Reshaping a minibinder against a ParB-domain protein

The target, a ParB N-terminal domain-containing protein from Ruminococcus: MNTPQFDLGAMLSAPQTAIQQIPCDQLKPYHNHKFELYSGERLEDMVASIKENGVLSPIIVQPIEDGYEILIGHNRWNASKLAGLPTVPAIVKTGLTEDEAEMYVIESNVMQRGAPFPVK

The starting design, a 67-residue minibinder: SPPPDPAAVLELLAQIRRHPHDPERLKQLFELNQRIPSFPDIRRDIARLLRRMIRNAEEAERRRAQQ

Backbone model:
């Protein structure tokens, strides 16, 4: 299988914004995850929505030696596994410094704490 | 004080993503973090990260001003 260097996502958006389908088993939680995953009715609602519509907003990940580490989207990843999806749409960010990666984690935390409902 | 408007939060985060070493925007996020309900441990850890980032951004500005 040959992959041309042309990437439609790169032409339509800034670098590192192309959406890729990444197998769920290649994704790992951020090594210092500071908040709990959804459970109960909230999780069940997300799983049902993903079964019906797929994951509408890509997760944000960075490469690691054995796959990808999630920076934003741990709940979508967890719900996708429960929904039986083989892959999750993701934006892969490369070359991040520690502070840059931590900023994505801060963003995810602030959004979860500050919003009364999850973003689709 | 009231919690921040979600739209303003999203805009601030987008601005920081575009200019991650802007100390003024990082200070705004630091103040916003203090206003969002959270477990004290989580709020403290995020505040610590933000203070480090602000310090680094201000040092970079000082170095540029000396050129």
């Amino acid at each position: 299988m040959n992959t041309p260097q042309f990437d439609l996502g790169a032409m339509l958006s800034a670098p590192q914004t192309a959406i890729q389908q990444i197998p769920c088993d290649q994704l790992k939680p951020y090594h210092n995850h500071k908040f709990e995953l959804y459970s109960g009715e909230r999780l069940e609602d997300m799983v049902a929505s993903i079964k019906e519509n797929g994951v509408l907003s890509p997760i944000i990940v960075q490469p690691i030696e054995d796959g990808y580490e999630i920076l934003i989207g741990h709940n979508r990843w967890n719900a996708s596994k429960l929904a039986g999806l083989p892959t999750v749409p993701a934006i892969v960010k490369t070359g991040l410094t520690e502070d840059e990666a931590e900023m994505y984690v801060i963003e995810s935390n602030v959004m979860q704490r500050g919003a009364p409902f999850p973003v689709k | 004080s009231p919690p921040p408007d979600p739209a303003a939060v999203l805009e601030l985060l987008a601005q920081i993503r575009r200019h991650p070493h802007d100390p003024e925007r990082l200070k705004q996020l630091f103040e916003l973090n203090q206003r969002i309900p959270s477990f004290p441990d989580i709020r403290r850890d995020i505040a610590r990260l933000l203070r480090r980032m602000i310090r680094n951004a201000e040092e970079a500005e000082r170095r540029r001003a000396q050129q």

The site is mostly a helical stretch of the target running from Asp99 to Gly114, with a loop at Lys34 to Glu36 alongside. It mixes nonpolar side chains, such as Met103, Ile106 and Val110, with charged ones, such as Glu107 and Arg113. The binder meets it with three helices and a loop.

Every structure and outcome here comes from prediction, and no binding was measured. All substitutions are in the binder, and each candidate is built on and compared with the working design, the best so far.

Q: What happens with leucine 26 to valine, isoleucine 42 to methionine and arginine 52 to threonine?

A: The candidate ranks lower and has no reliable pose. Leu26 had no lasting target contact and Ile42 only grazed the target, but Arg52, in helix 3, formed a salt bridge with the target's Asp99. Threonine cannot replace that charge, a possible cause. The starting design stays.

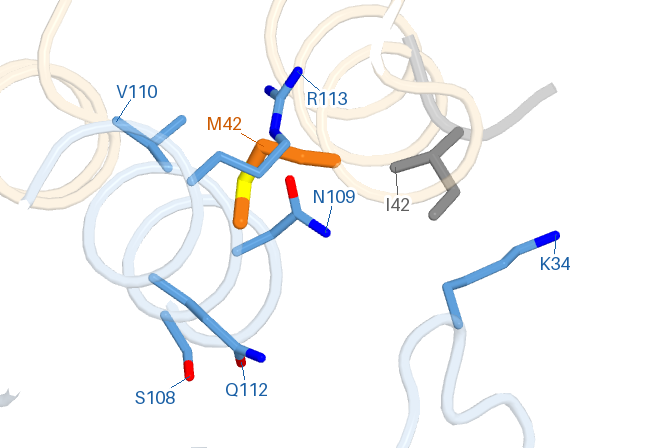
Isoleucine 42 to methionine, overlaid on the earlier pose near target Lys34 and Asn109, with the old side chain gray, the new one orange and target residues blue. Dashes in these pictures mark polar contacts in a single prediction; a bond that most other predictions lack is treated as absent in the text.

Q: How about leucine 50 to aspartate with methionine 53 to leucine?

A: The modelled interaction gets weaker, and its geometry is uncertain. Both helix 3 residues lay against the target's Ile106, with Met53 also reaching Asp99, Glu102 and Met103. A carboxylate beside that greasy patch is probably costly, though leucine's shorter reach may matter too.

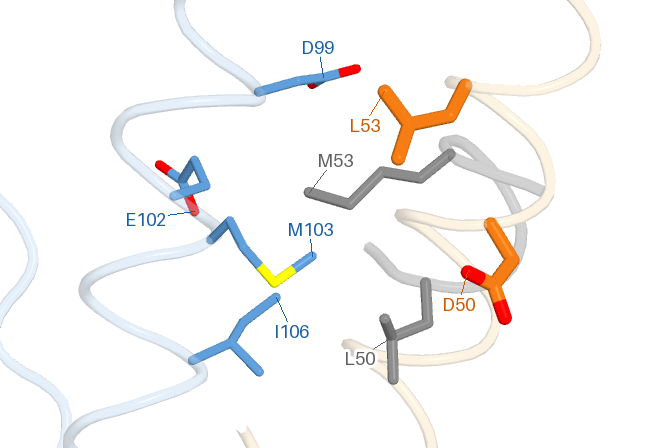
The substitutions at 50 and 53, overlaid near target Met103 and Ile106.

Q: And proline 37 to valine with isoleucine 46 to glutamate?

A: This pair ranks lower, without a dependable placement. Pro37, in the loop, only brushed the target's Arg113, whereas Ile46 in helix 3 rested on its Ile106 and Asn109. Glutamate likely pays to shed water there without finding a partner.

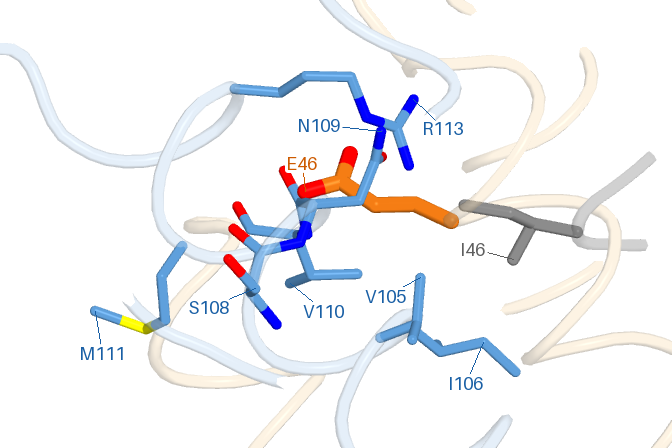
Isoleucine 46 to glutamate, overlaid near target Ile106 and Asn109.

Q: What do leucine 13 to serine, leucine 50 to phenylalanine and methionine 53 to tyrosine do together?

A: They weaken the modelled interaction and leave the pose unresolved. Leu13, in helix 1, sat against the target's Glu107 and Met111, and serine offers far less surface. The two rings might also crowd the target's Ile106.

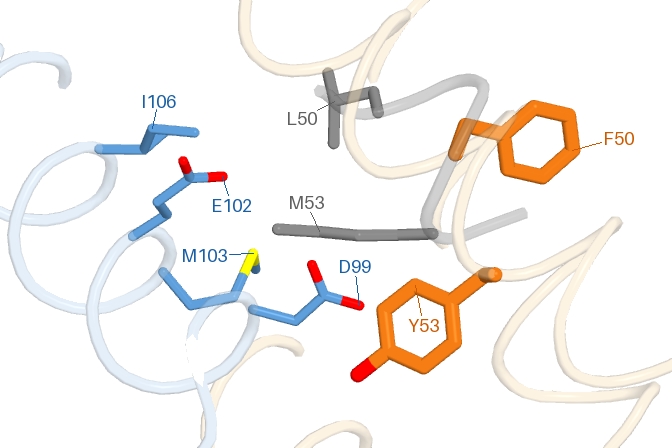
The substitutions at 50 and 53, with target Glu102, Met103 and Ile106.

Q: What about proline 6 to threonine, leucine 13 to lysine and asparagine 33 to tyrosine?

A: The ranking falls, and no trustworthy pose emerges. Pro6 had no regular contact. Lysine could in principle pair with the target's Glu107, but it brings charge near Met111, while tyrosine replaces the helix 2 amide that hydrogen-bonded to the target's Arg113. Either could be responsible.

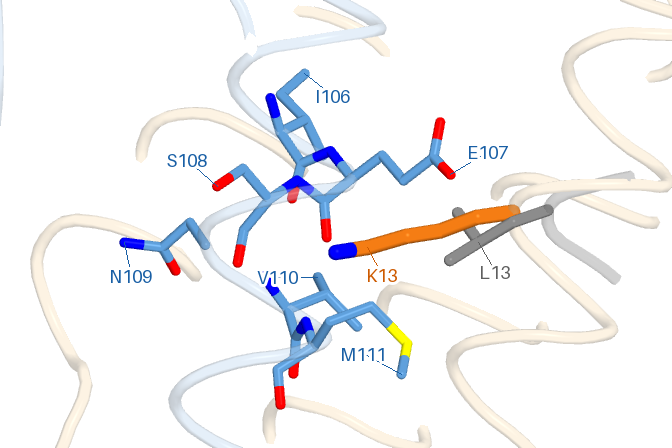
Leucine 13 to lysine, overlaid near target Glu107 and Met111.

Q: How do leucine 13 to histidine, leucine 32 to glycine and isoleucine 42 to glutamine fare?

A: The ranking is about level, so the working design stands. In a shifted pose, His13 leaves the target's Glu107 and Met111 for Met103 and Ile106, hydrogen-bonding to the Met103 backbone. Gln42 meets the target's Val110, and position 32 stays clear. The binder's Asp41 gains a salt bridge to target Arg113, but its Ile16 and Leu50 lose their packing, so gains and losses seem to cancel.

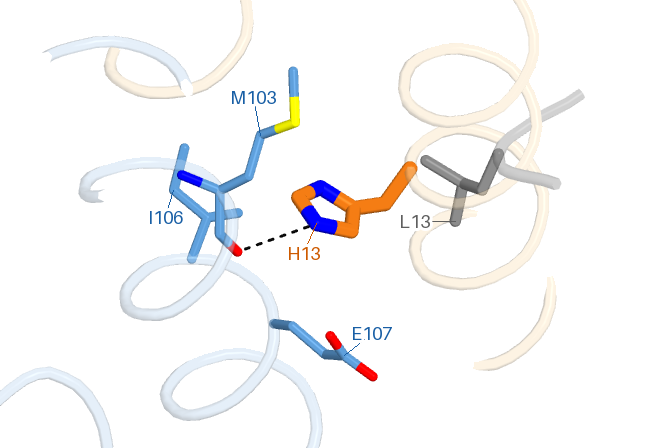
Leucine 13 to histidine, with the old binder overlaid on the new pose by target Met103, Ile106 and Glu107.

Q: What follows from isoleucine 16 to threonine, serine 38 to aspartate and isoleucine 46 to tyrosine?

A: A weaker modelled interaction, with no clear pose. Ile16 covered the target's Met103, and Ser38 hydrogen-bonded to its Arg113. Aspartate looks a natural partner for arginine, but any benefit may be swamped by a more polar residue at 16 and a bulkier one at 46.

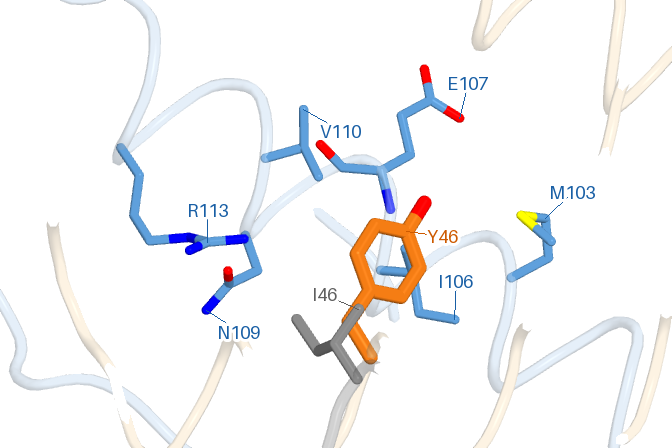
Isoleucine 46 to tyrosine, overlaid near target Ile106, Asn109 and Val110.

Q: Suppose we change leucine 49 to alanine and methionine 53 to glutamate?

A: The candidate ranks lower and cannot be placed with confidence. Alanine gives up most of the side chain that lay on the target's Glu102 and Ile106. Glu53 would face the target's acidic Asp99 and Glu102, so repulsion plausibly adds to the loss.

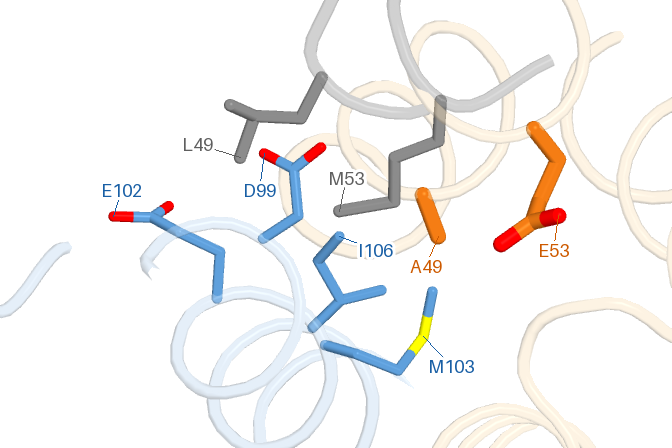
The substitutions at 49 and 53, overlaid near target Asp99, Glu102 and Ile106.

Q: What of arginine 43 to valine, aspartate 45 to asparagine and leucine 49 to glutamine?

A: The modelled interaction weakens, and the pose is in doubt. Valine removes a positive charge from beside the target's Arg113, which might seem helpful. But Asp45 loses its charge near the target's Lys34, and glutamine puts a polar group where Leu49 covered the target's Ile106.

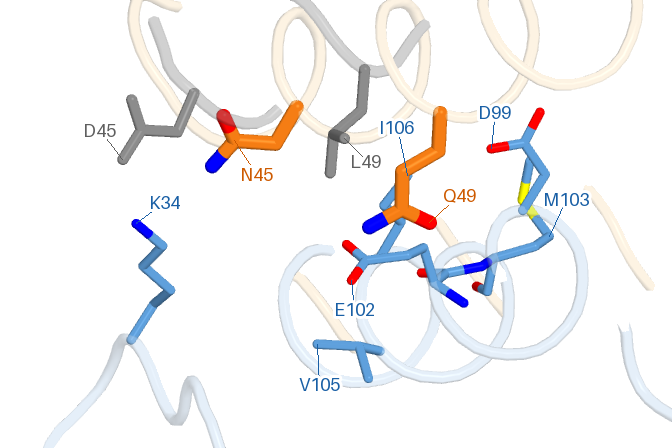
The substitutions at 45 and 49, overlaid near target Lys34, Glu102 and Ile106.

Q: What does isoleucine 46 to serine do alone?

A: It ranks lower, with no convincing pose. Here the cause is isolated, and serine is probably too small and polar to cover the target's Ile106 and Asn109. Together with the glutamate and tyrosine candidates, this suggests that the position suits a medium-sized aliphatic side chain.

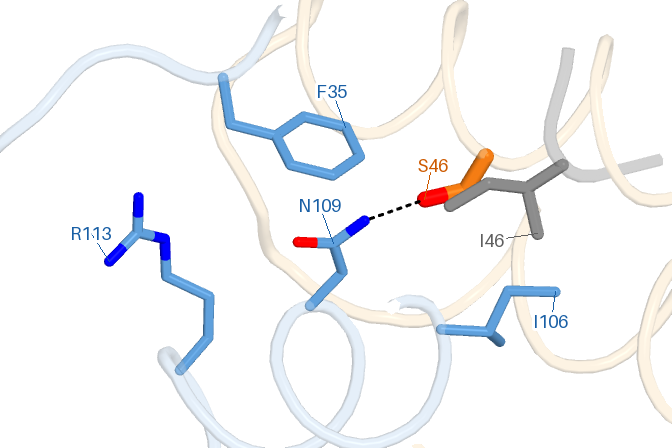
Isoleucine 46 to serine, with target Ile106 and Asn109.

Q: And isoleucine 42 to serine alone?

A: The modelled interaction gets much stronger, and this becomes the working design. Ile42, in helix 3, grazed the target's Lys34 and Asn109, and serine is only lightly engaged with these, Glu36 and Arg113. The clearer change is in the binder's loop, where Ile36 and Ser38 gain backbone hydrogen bonds to target Arg113, and Ile36 reaches target Gly114. Removing bulk may let the loop settle.

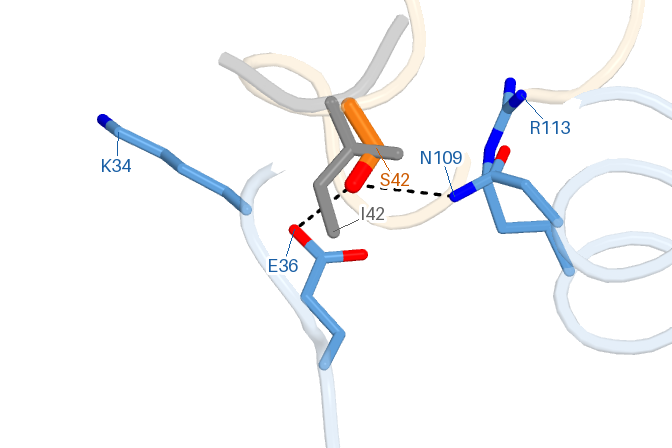
Isoleucine 42 to serine, with the old binder overlaid on the new pose by target Lys34, Glu36, Asn109 and Arg113.

Q: What comes of proline 6 to alanine, leucine 13 to arginine and isoleucine 36 to threonine?

A: The ranking drops sharply, and the pose becomes unreliable. In the working design Pro6 touches the target's Phe117, Leu13 its Glu107 and Met111, and Ile36 its Val110, Arg113 and Gly114. Each substitution shrinks a nonpolar contact or makes it polar, so the blame may be shared.

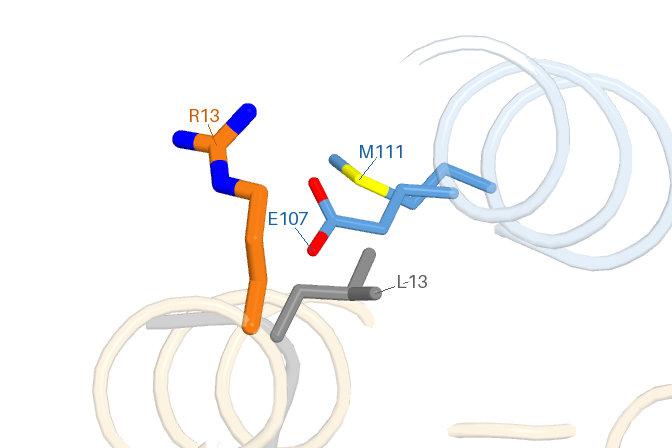
Leucine 13 to arginine, with target Glu107 and Met111.

Q: How about leucine 13 to glutamate, arginine 17 to tyrosine and leucine 50 to alanine?

A: The modelled interaction is far weaker, with no settled arrangement. Helix 1 loses Arg17's salt bridge to the target's Glu107 and puts an acid beside it, likely turning attraction into repulsion. Alanine also trims nonpolar bulk from helix 3.

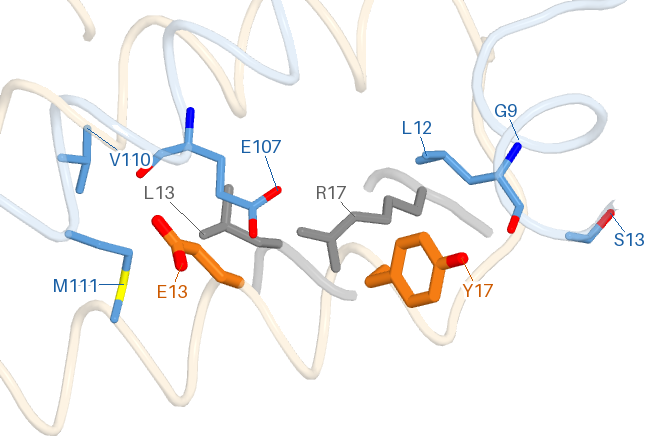
The substitutions at 13 and 17, overlaid near target Glu107 and Met111.

Q: What happens with leucine 13 to phenylalanine and glutamate 61 to alanine?

A: The candidate ranks higher, and both substitutions are carried forward. Where leucine touched the target's Glu107 and Met111, the ring spreads over Met103, Ile106, Glu107 and Val110. Position 61 has no lasting contact either way. The broader packing may outweigh the loss of some binder Ser38 and Phe39 contacts with target Arg113.

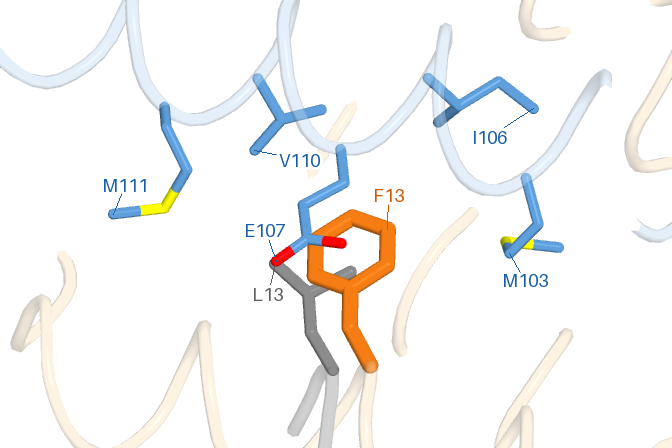
Leucine 13 to phenylalanine, with target Met103, Ile106, Glu107 and Val110.

Q: What about asparagine 33 to aspartate, proline 37 to isoleucine and phenylalanine 39 to glutamine?

A: This ranks far lower. Asn33 hydrogen-bonded to the target's Arg113 through both side chain and backbone. The pose shifts, and Asp33, despite its complementary charge, holds no steady contact. Ile37 loses proline's light touch on that arginine, while Gln39 only skims it. Losing proline's rigidity may also reshape the loop.

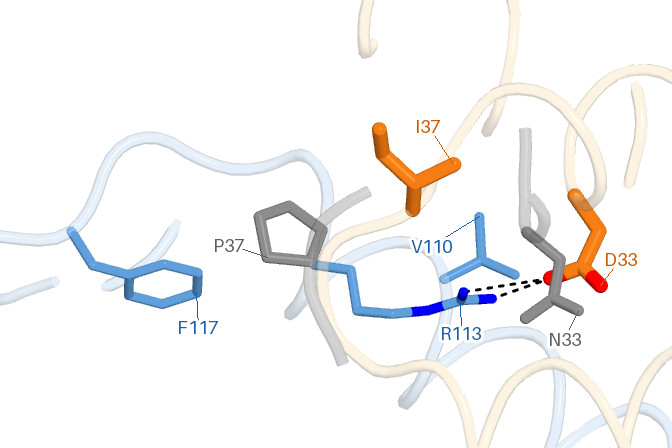
The substitutions at 33 and 37, with target Val110, Arg113 and Phe117.

Q: What does glutamine 15 to glutamate do?

A: The modelled interaction is essentially unchanged, and the working design keeps glutamine. Neither side chain holds a target contact from this helix 1 position, so the added charge presumably sits in solvent.

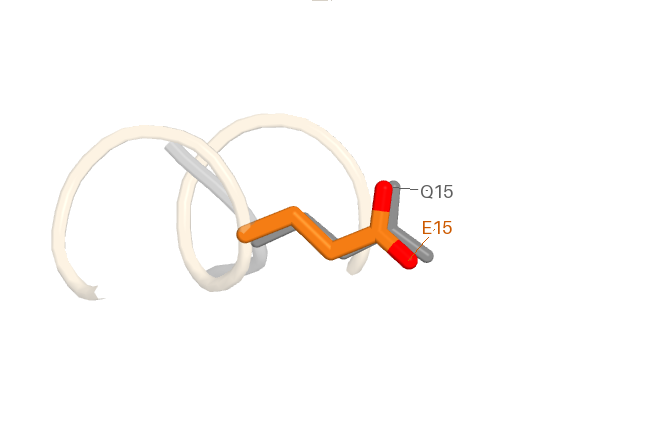
Glutamine 15 to glutamate, with no target residue near enough to draw.

Q: What if we change phenylalanine 13 to leucine?

A: The modelled interaction gets much weaker. Leucine returns to the target's Glu107 and Met111, giving up Met103, Ile106 and Val110, and the binder's Leu49 slips off target Glu102. The loop regains its lost contacts with target Arg113, but these do not compensate. Since Ala61 remains, this points to the ring as the source of the earlier gain.

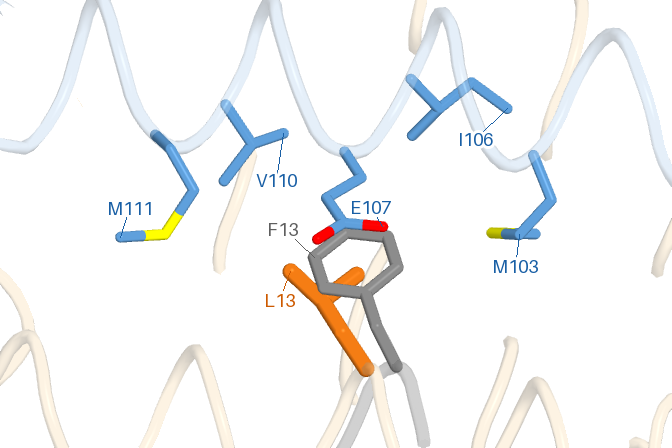
Phenylalanine 13 to leucine, with target Met103, Ile106, Glu107, Val110 and Met111.

Q: How do isoleucine 36 to tryptophan, serine 42 to isoleucine and leucine 49 to methionine fare?

A: They rank much lower, without a credible pose. Ser42, now resting on the target's Phe35, regains the bulk whose removal helped. Tryptophan may also crowd the target's Arg113, which Ile36 held, and methionine alters the packing on its Glu102 and Ile106.

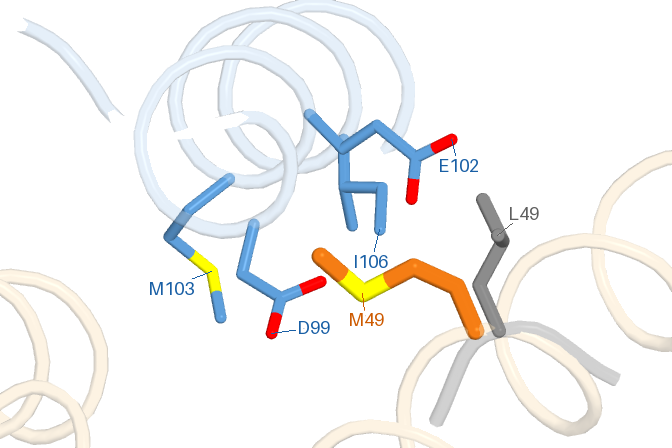
Leucine 49 to methionine, with target Glu102 and Ile106.

Q: And phenylalanine 39 to leucine, proline 40 to asparagine and arginine 43 to lysine?

A: The modelled interaction gets stronger, and all three join the working design. Arg43 held a like charge close to the target's Arg113, whereas lysine, though still positive, packs against it. Asn40 newly brushes the target's Phe35 and Glu36, position 39 stays out of contact, and the binder's Leu49 leaves target Glu102. Eased repulsion is plausible, but no substitution is tested alone.

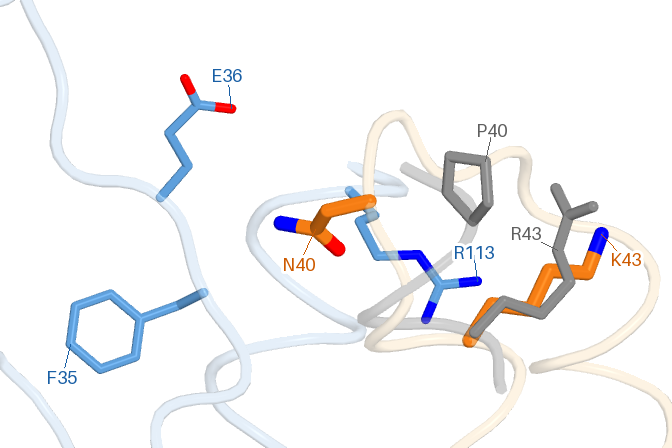
The substitutions at 40 and 43, with target Phe35, Glu36 and Arg113.

This candidate is the best overall. It ranks far above the start, has a confidently predicted interface, and carries Phe13, Leu39, Asn40, Ser42, Lys43 and Ala61.

The final sequence: SPPPDPAAVLELFAQIRRHPHDPERLKQLFELNQRIPSLNDSKRDIARLLRRMIRNAEEAARRRAQQ

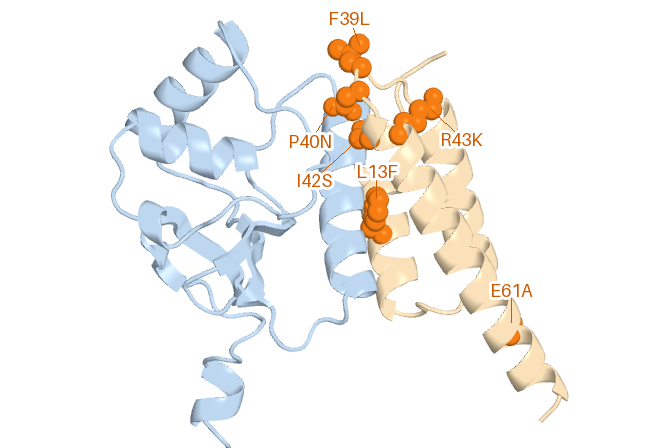
The final complex, with the target pale blue, the binder pale orange and the changed side chains as orange spheres.

The predictions favor nonpolar cover along the target's Met103, Ile106, Val110 and Met111. The best evidence is for an aromatic ring at binder position 13 and isoleucine at 46, with Leu10, Ile16, Leu29 and Met53 packing around them. At the edges, the binder's Arg17 and Arg52 pair with the target's Glu107 and Asp99.

The target's Arg113 is held by hydrogen bonds from the binder's Asn33 and the backbones of Ile36 and Pro37, with Lys43 alongside. The predictions also favor a small residue at binder position 42, where serine ends up hydrogen-bonding to the target's Asn109.

They argue against bulk like isoleucine's at 42 and against shrinking 13 or 46. Less certainly, since those substitutions came in groups, they disfavor charges on the nonpolar face, acids beside the target's acids, and giving up either salt bridge or Asn33.